# Fitting a helical minibinder to an archaeal protein

A surface that mixes oily side chains with charged ones asks two things of a binder: cover the nonpolar groups snugly, and leave each charge with either water or a partner. That is the problem on this largely helical face of an archaeal carboxymuconolactone decarboxylase-like domain-containing protein.

The target sequence: MPAKYRELIGLAVAANIKCPYCQLFHTGTAKLHGASDEEQAELYFLASFTARWSSMLHAQHYDYDQFAKELAKIAEHLHK

The starting binder, 92 residues long: HKKELLKVKEEQKEEAKKLAEKVRGSKKAKRVIRRLSRYERDLLIDIKRFIEEEIKESDDEEENEQRRKLVLMLELNIEINEFLIKILEAMN

Co-folded model of the target and the binder:
């Protein structure tokens, strides 16, 4: 995995654990390895998507086994 | 005094350059977010319709209760993306 993507992964983790020290470090090192503004925007979109869906599923006490069943059906539907 | 005024003007000019660079990068980020939001909206609409058909085709009320929770989450996320798209289009 190229260093740019390793640091972008670290930045996504930092954003979700809300660690400002980690955010500063990974933002700087990702840019050092050529991360663009567009790549960081996509990263923030994905990090927020994951956090939003995690919070919504937990708030609904959604059943994990039911989630796995529906996800498999959704994946089959989208693959068609 | 005149020397001090020129220093302040030069500092203000440099801050304007830094702001212009930030705004230019921000416009690119806005375009990416708008494109991703449109893609997510359209995807979630398709998924929502699929789950709604599952509810119609099933007599399993326990599963349908869970499916209705999922439909609600899909609806809220579709609305969030619609709102974001409209804001970003107005800024274009």
């Amino acid at each position: 995995m190229p260093a740019k993507y390793r640091e972008l992964i670290g930045l996504a983790v930092a954003a979700n654990i809300k660690c400002p020290y980690c955010q500063l470090f990974h933002t700087g090192t990702a840019k050092l390895h050529g991360a663009s503004d567009e790549e960081q925007a996509e990263l923030y979109f994905l990090a927020s998507f994951t956090a939003r869906w995690s919070s919504m599923l937990h708030a609904q006490h959604y059943d994990y086994d039911q989630f796995a069943k529906e996800l498999a059906k959704i994946a089959e539907h989208l693959h068609k | 005094h005149k020397k001090e005024l020129l220093k302040v003007k030069e500092e203000q000019k440099e801050e304007a350059k830094k702001l212009a660079e930030k705004v230019r990068g921000s416009k690119k980020a806005k375009r990416v977010i708008r494109r991703l939001s449109r893609y997510e909206r359209d995807l979630l609409i398709d998924i929502k319709r699929f789950i709604e058909e599952e509810i119609k085709e099933s007599d399993d009320e326990e599963e349908n209760e869970q499916r209705r929770k999922l439909v609600l989450m899909l609806e809220l996320n579709i609305e969030i993306n619609e709102f974001l798209i409209k804001i970003l289009e107005a800024m274009n």

All structures here are modeled, so read every effect on binding as a prediction, not a measurement. Each mutant is built on and compared with the best design so far, the incumbent, and every change is in the binder. The first incumbent is the starting design, which the model cannot place on the target with confidence.

1. Is Asp46 to Tyr deleterious to binding? Yes, it is predicted to be. The change replaces a small acid in the binder's second helix with a large aromatic ring. Neither version docks reliably, so no contact explains the drop, and Asp46 stays.

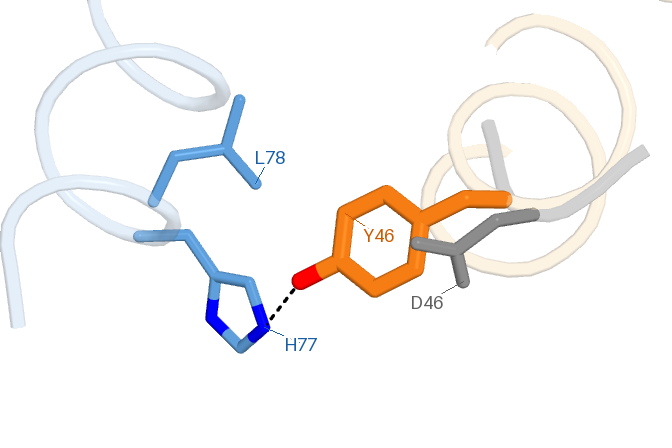
Asp46 to Tyr with the target's His77 and Leu78; in close-ups the old side chain is gray, the new one orange and the target's residues blue. Here and below, any dashes link polar atoms that lie close in one sampled model; the text follows the consensus of the predictions, so the two can differ.

2. Does Asn77 to Phe raise binding? It doesn't; predicted binding is about flat. Trading a polar amide for a ring in the third helix offers more nonpolar surface, but the binder's placement remains uncertain. The incumbent stands.

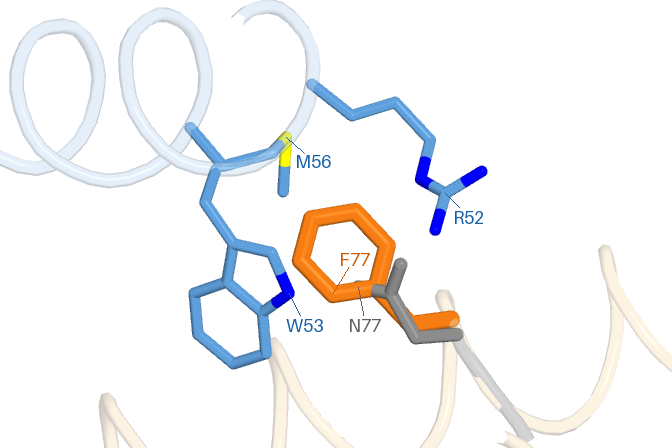
Asn77 to Phe, with the target's Arg52, Trp53 and Met56.

3. Asp46 to Thr with Phe50 to Met: good idea or bad? Bad, as modeled binding drops. The second helix gives up a charge and a ring one turn apart. With no dependable pose and both changes made together, neither can be singled out, and both are dropped.

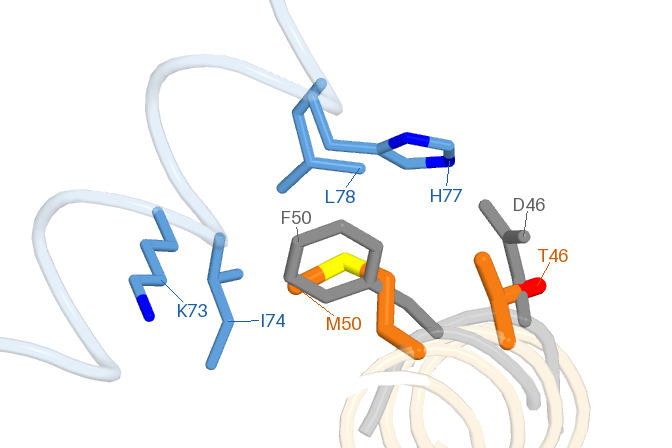
Asp46 to Thr and Phe50 to Met, with the target's Lys73, Ile74, His77 and Leu78.

4. Do Leu36 to Ala, Ile51 to Asn and Glu54 to Asp help or hurt? They hurt, by prediction. The mutant strips two sizable hydrophobic side chains from the second helix and shortens an acid. Lost packing is a plausible cost, though there is no trustworthy pose to confirm it. The incumbent stays.

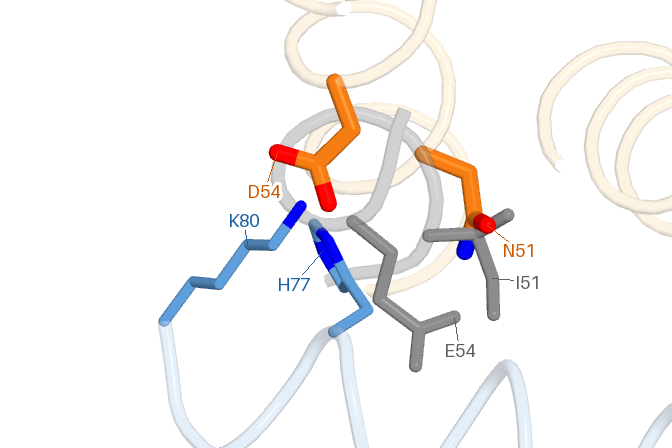
Glu54 to Asp and Ile51 to Asn, the old binder laid onto the new pose, with the target's His77 and Lys80.

5. Is Asn77 to Val harmful? No, it is computed to be roughly neutral. Like Phe before it, this smaller hydrophobic side chain leaves the docking unresolved, so extra grease here seems insufficient to anchor the binder. Asn77 remains.

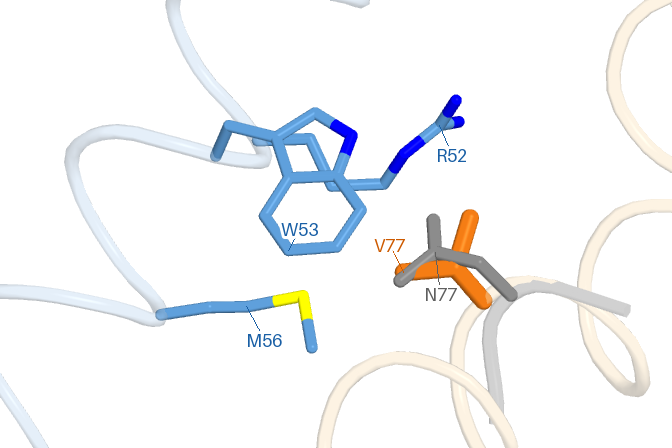
Asn77 to Val, with the target's Arg52, Trp53 and Met56.

6. Do Ser37 to Val and Glu40 to Asp strengthen binding? They don't; the prediction hardly moves. In the second helix, a hydroxyl gives way to a branched nonpolar group and an acid loses some reach. No clear pose emerges, and neither change is kept.

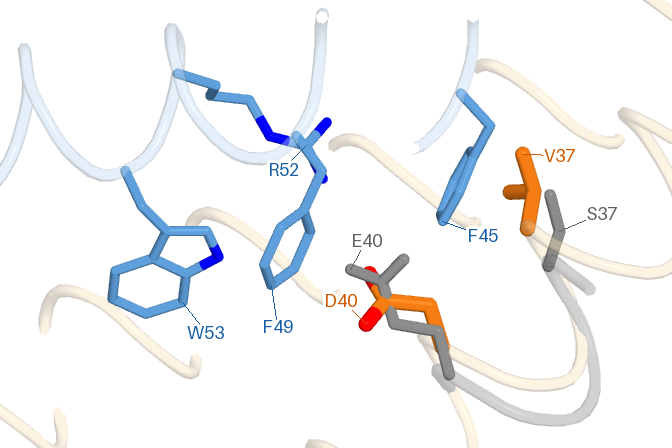
Ser37 to Val and Glu40 to Asp, with the target's Phe45, Phe49, Arg52 and Trp53.

7. Are Phe50 to His and Gln66 to Leu a good idea? Neither good nor bad: expected binding holds steady. The second helix becomes more polar and the third less so. The model still cannot settle the binder on the target, and the incumbent carries on.

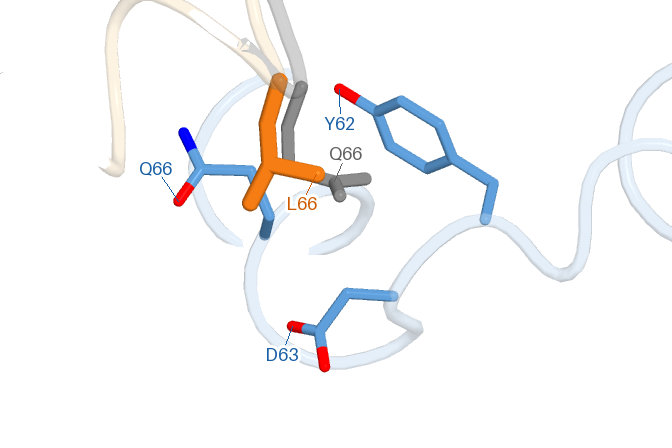
Binder Gln66 to Leu, with the target's Tyr62, Asp63 and Gln66.

8. Do Leu36 to Ile and Leu70 to Met help or hurt? Neither, in the model. These swaps, in the second and third helices, alter shape while preserving hydrophobic character and approximate size. Docking stays uncertain, and both leucines are retained.

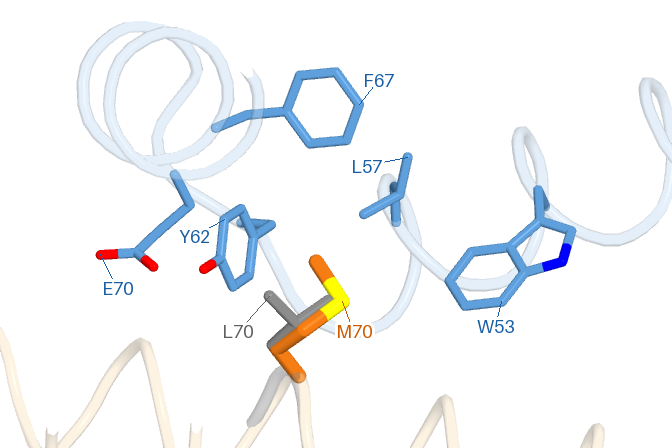
Leu70 to Met, with the target's Trp53, Leu57, Tyr62, Phe67 and Glu70.

9. Is Asp46 to Tyr with Ile47 to Val deleterious? Yes, predicted binding falls. Tyr46 was already unfavorable alone, and trimming its neighbor does not rescue it. Every mutant lacking Asp46 has fared worse, which hints that the acid is useful, though there is no firm pose to say why. It stays.

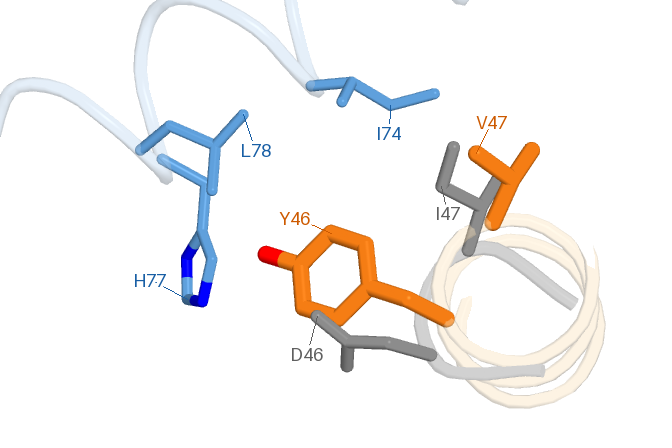
Asp46 to Tyr and Ile47 to Val, with the target's Ile74, His77 and Leu78.

10. Do Gln12 to Asn and Met73 to Ile raise binding? They do, by prediction, and the binder now has a credible pose. Ile73, in the third helix, nestles against the target's Trp53, Met56, Leu57 and Gln60, while Asn12, in the first, makes no consistent contact. A branched side chain may suit that mostly hydrophobic patch better than flexible Met, but the pair shares the credit. This mutant becomes the incumbent.

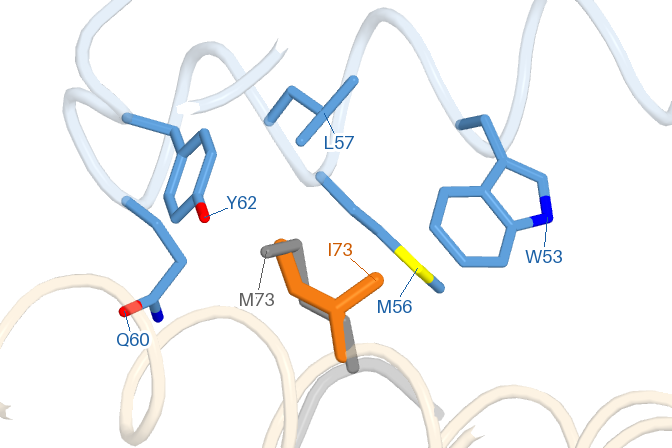
Met73 to Ile, with the target's Trp53, Met56, Leu57, Gln60 and Tyr62.

11. Leu76 to Phe: good idea or bad? Good, as computed affinity rises. From the third helix, Leu76 only grazes the target's Met56, whereas Phe76 rests against it. Aromatic rings pair well with methionine's polarizable sulfur, and the larger side chain probably closes a gap. Phe76 is carried forward.

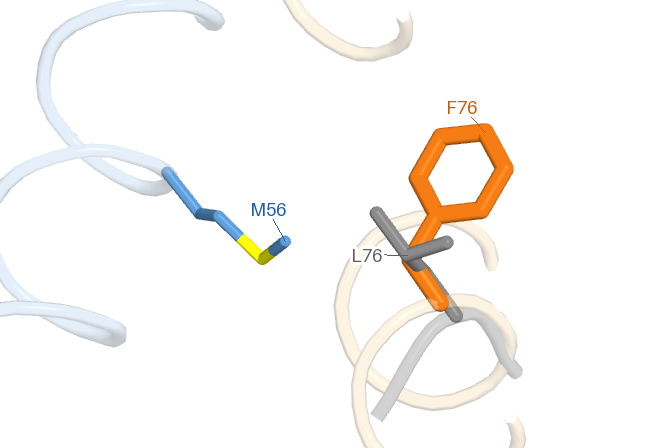
Leu76 to Phe, with the target's Met56.

12. Do Leu70 to Phe and Leu74 to Tyr help or hurt? They hurt badly in the prediction. In the incumbent's third helix, Leu70 lies against the target's Tyr62 and Glu70, and Leu74 against its Trp53. With both enlarged, the binder loses its defined pose. Crowding is a reasonable guess, though either ring or both could be responsible. The mutant is discarded.

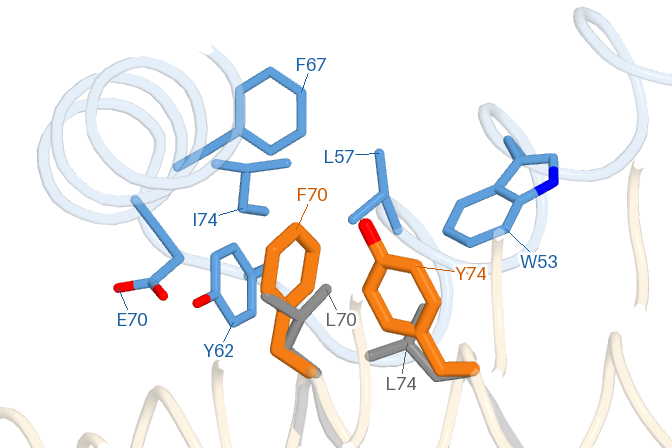
Leu70 to Phe and Leu74 to Tyr, with the target's Trp53, Leu57, Tyr62, Phe67, Glu70 and Ile74.

13. Are Leu19 to Phe and Glu63 to Ala deleterious? Yes, and the modeled loss is large. Leu19, in the first helix, sits on the target's Tyr44, and Glu63, in the third, forms a salt bridge with the target's Lys69. The mutant no longer docks convincingly. Ala cannot pair with a charge, and Phe may be too bulky, but the effects are not separable. The incumbent holds.

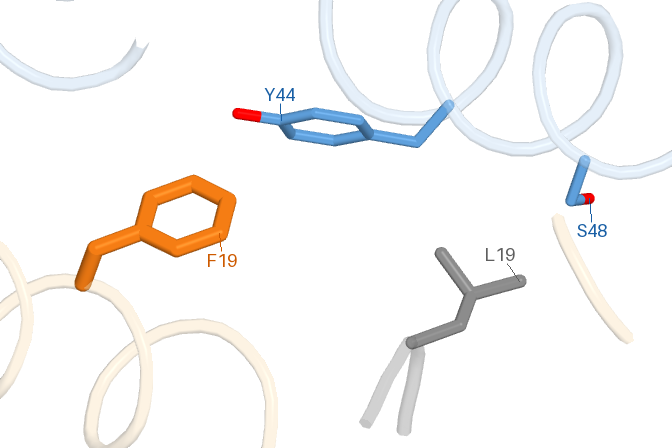
Leu19 to Phe, the mutant laid onto the earlier design's pose, with the target's Tyr44 and Ser48.

14. Does Asn12 to Glu raise binding? It doesn't; it lowers predicted binding. In the present incumbent, Asn12 leans on the target's Arg52. An acid might seem a natural partner for arginine, yet Glu12 finds no lasting contact. Binder Ile80 also loses Arg52, while binder Glu63 picks up the target's Gln66. The short, neutral amide apparently fits better, and it stays.

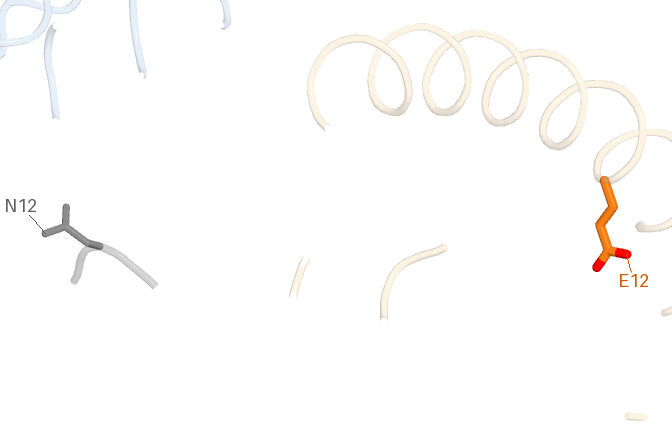
Asn12 to Glu, the old binder laid onto the new pose, with no target residue near enough to draw.

15. Are Lys9 to Tyr and Asp59 to Ser a good idea? A very good one: expected affinity rises sharply. Tyr9, in the first helix, only brushes the target's Met56, as Lys did, and loop position 59 has no stable target contact either way. Binder Glu4 newly meets the target's Ala59, but the contacts do not account for so large a gain. Both changes join the incumbent.

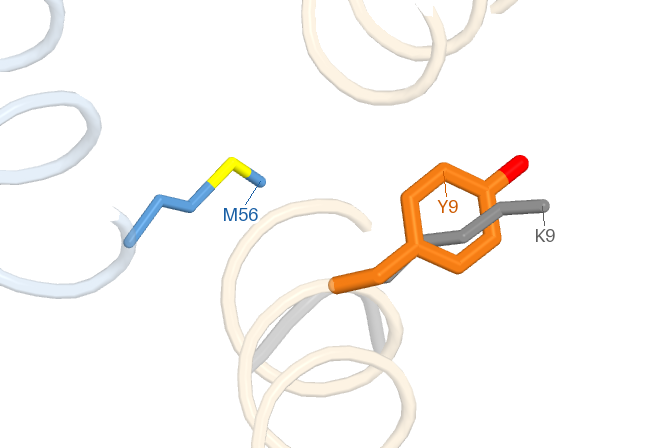
Lys9 to Tyr, with the target's Met56.

16. Do Leu36 to Tyr and Ile51 to Tyr help or hurt? They hurt, and by a wide predicted margin. Tyr36 keeps the packing against the target's Glu42 and Phe45 and adds a hydrogen bond to Glu42. Tyr51 keeps the target's Glu70 and Ile74 and adds hydrogen bonds to Glu70, including its backbone. But the pose shifts: binder His1 leaves the target's Gln60 and His61, and binder Glu4 leaves its Ala59. The local bonds seem to come at the expense of overall fit, and neither tyrosine is kept.

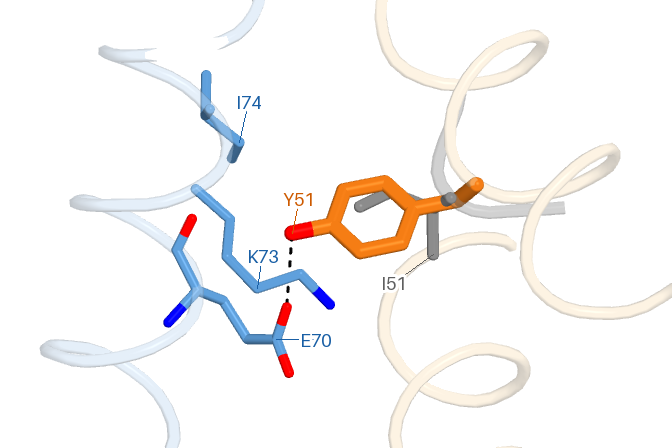
Ile51 to Tyr, with the target's Glu70, Lys73 and Ile74.

17. Are Ile33 to Val, Leu74 to Phe and Glu75 to Gln deleterious? No, together they are predicted to be advantageous. Val33, in the second helix, keeps the target's Ala41 but gives up its Phe45. Phe74 takes over Leu's contact with the target's Trp53, and position 75 still has no regular partner. Binder Phe50, Ile51 and Gln66 lose contacts with the target's Ile74, Glu70 and Asp63, respectively. The contacts leave the gain unexplained, though they show that a ring can fit at binder position 74. All three changes are adopted.

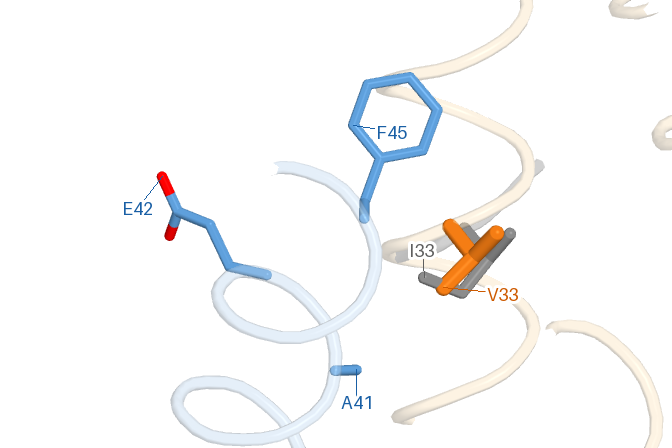
Ile33 to Val, with the target's Ala41, Glu42 and Phe45.

18. Do Ser37 to Asp and Leu43 to Ile improve binding? They don't; computed binding falls steeply. In the incumbent's second helix, Ser37 skims the target's Phe45 and Leu43 presses against its Leu78. The mutant has no reliable pose. A charge beside a nonpolar ring could be costly, as could altered branching at position 43. Both changes are dropped.

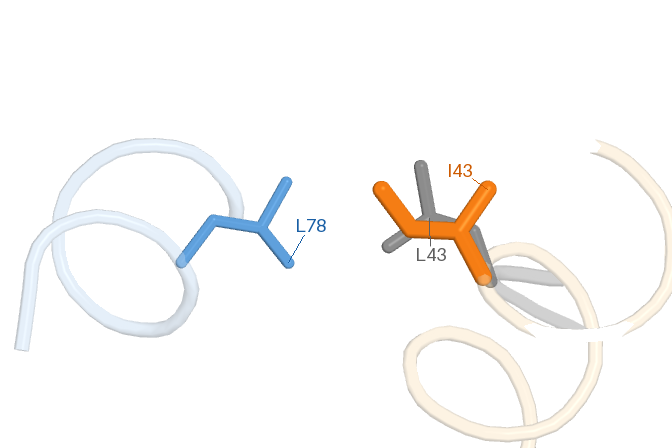
Leu43 to Ile, with the target's Leu78.

19. Phe74 to Ala with Phe76 to Tyr: good idea or bad? Neither, really, as predicted binding holds about steady. Ala74 scarcely reaches the target's Trp53, while Tyr76 maintains the packing on its Met56. Binder His1 and Lys69 gain hydrogen bonds with the target's Gln60, and binder Phe50 regains the target's Ile74, perhaps offsetting the lost ring. The incumbent stays.

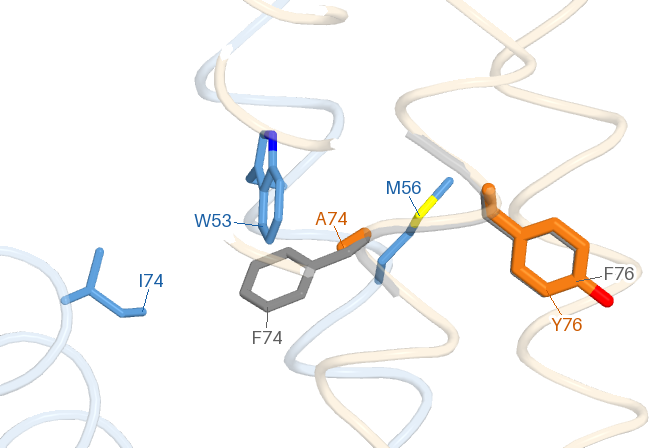
Phe74 to Ala and Phe76 to Tyr, with the target's Trp53, Met56 and Ile74.

The best design overall is mutant 17, with a confidently modeled interface and far better predicted binding than the start. It carries Tyr9, Asn12, Val33, Ser59, Ile73, Phe74, Gln75 and Phe76.

Its sequence: HKKELLKVYEENKEEAKKLAEKVRGSKKAKRVVRRLSRYERDLLIDIKRFIEEEIKESSDEEENEQRRKLVLIFQFNIEINEFLIKILEAMN

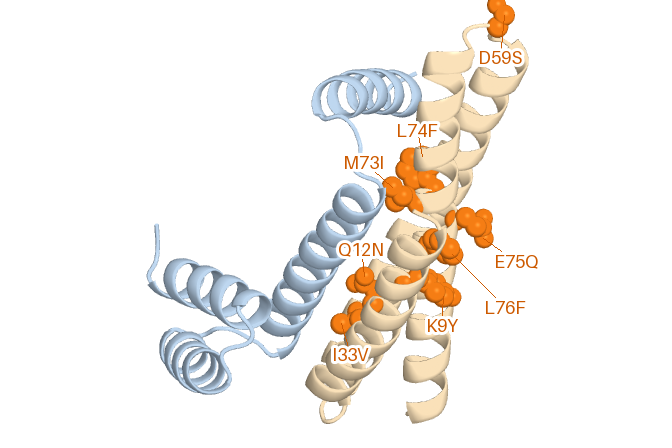
The final complex, with the target pale blue, the binder pale orange and the side chains that differ from the start as orange spheres.

The predictions favor a hydrophobic center covering the target's Trp53, Met56 and Leu57, with branched Ile at binder position 73 and a ring at 76. A ring at 74 appears optional. Around this center they favor aliphatic side chains: binder Leu19 and Leu36 toward the target's Tyr44 and Phe45, Leu70 against its Tyr62, and Leu43, Ile47 and Ile51 along its Ile74 and Leu78. Tyr9 and Ser59 are favored as a pair, for unclear reasons.

Among polar contacts, the models favor a neutral Asn at binder position 12, beside the target's Arg52 and hydrogen bonded to its Ser55. They also retain well-placed acids: binder Asp46 with the target's His77, Glu40 with its Arg52, and Glu63 with its Lys69 and Lys73.

They disfavor replacing binder Asp46 or putting Glu at 12. They also warn against rings at binder positions 19, 36, 51 and 70, and against Tyr74, Ala63, Asp37 and Ile43, although each of these was tested only alongside another change. On this target, extra hydrogen bonds are not expected to pay if they move the binder out of its seat.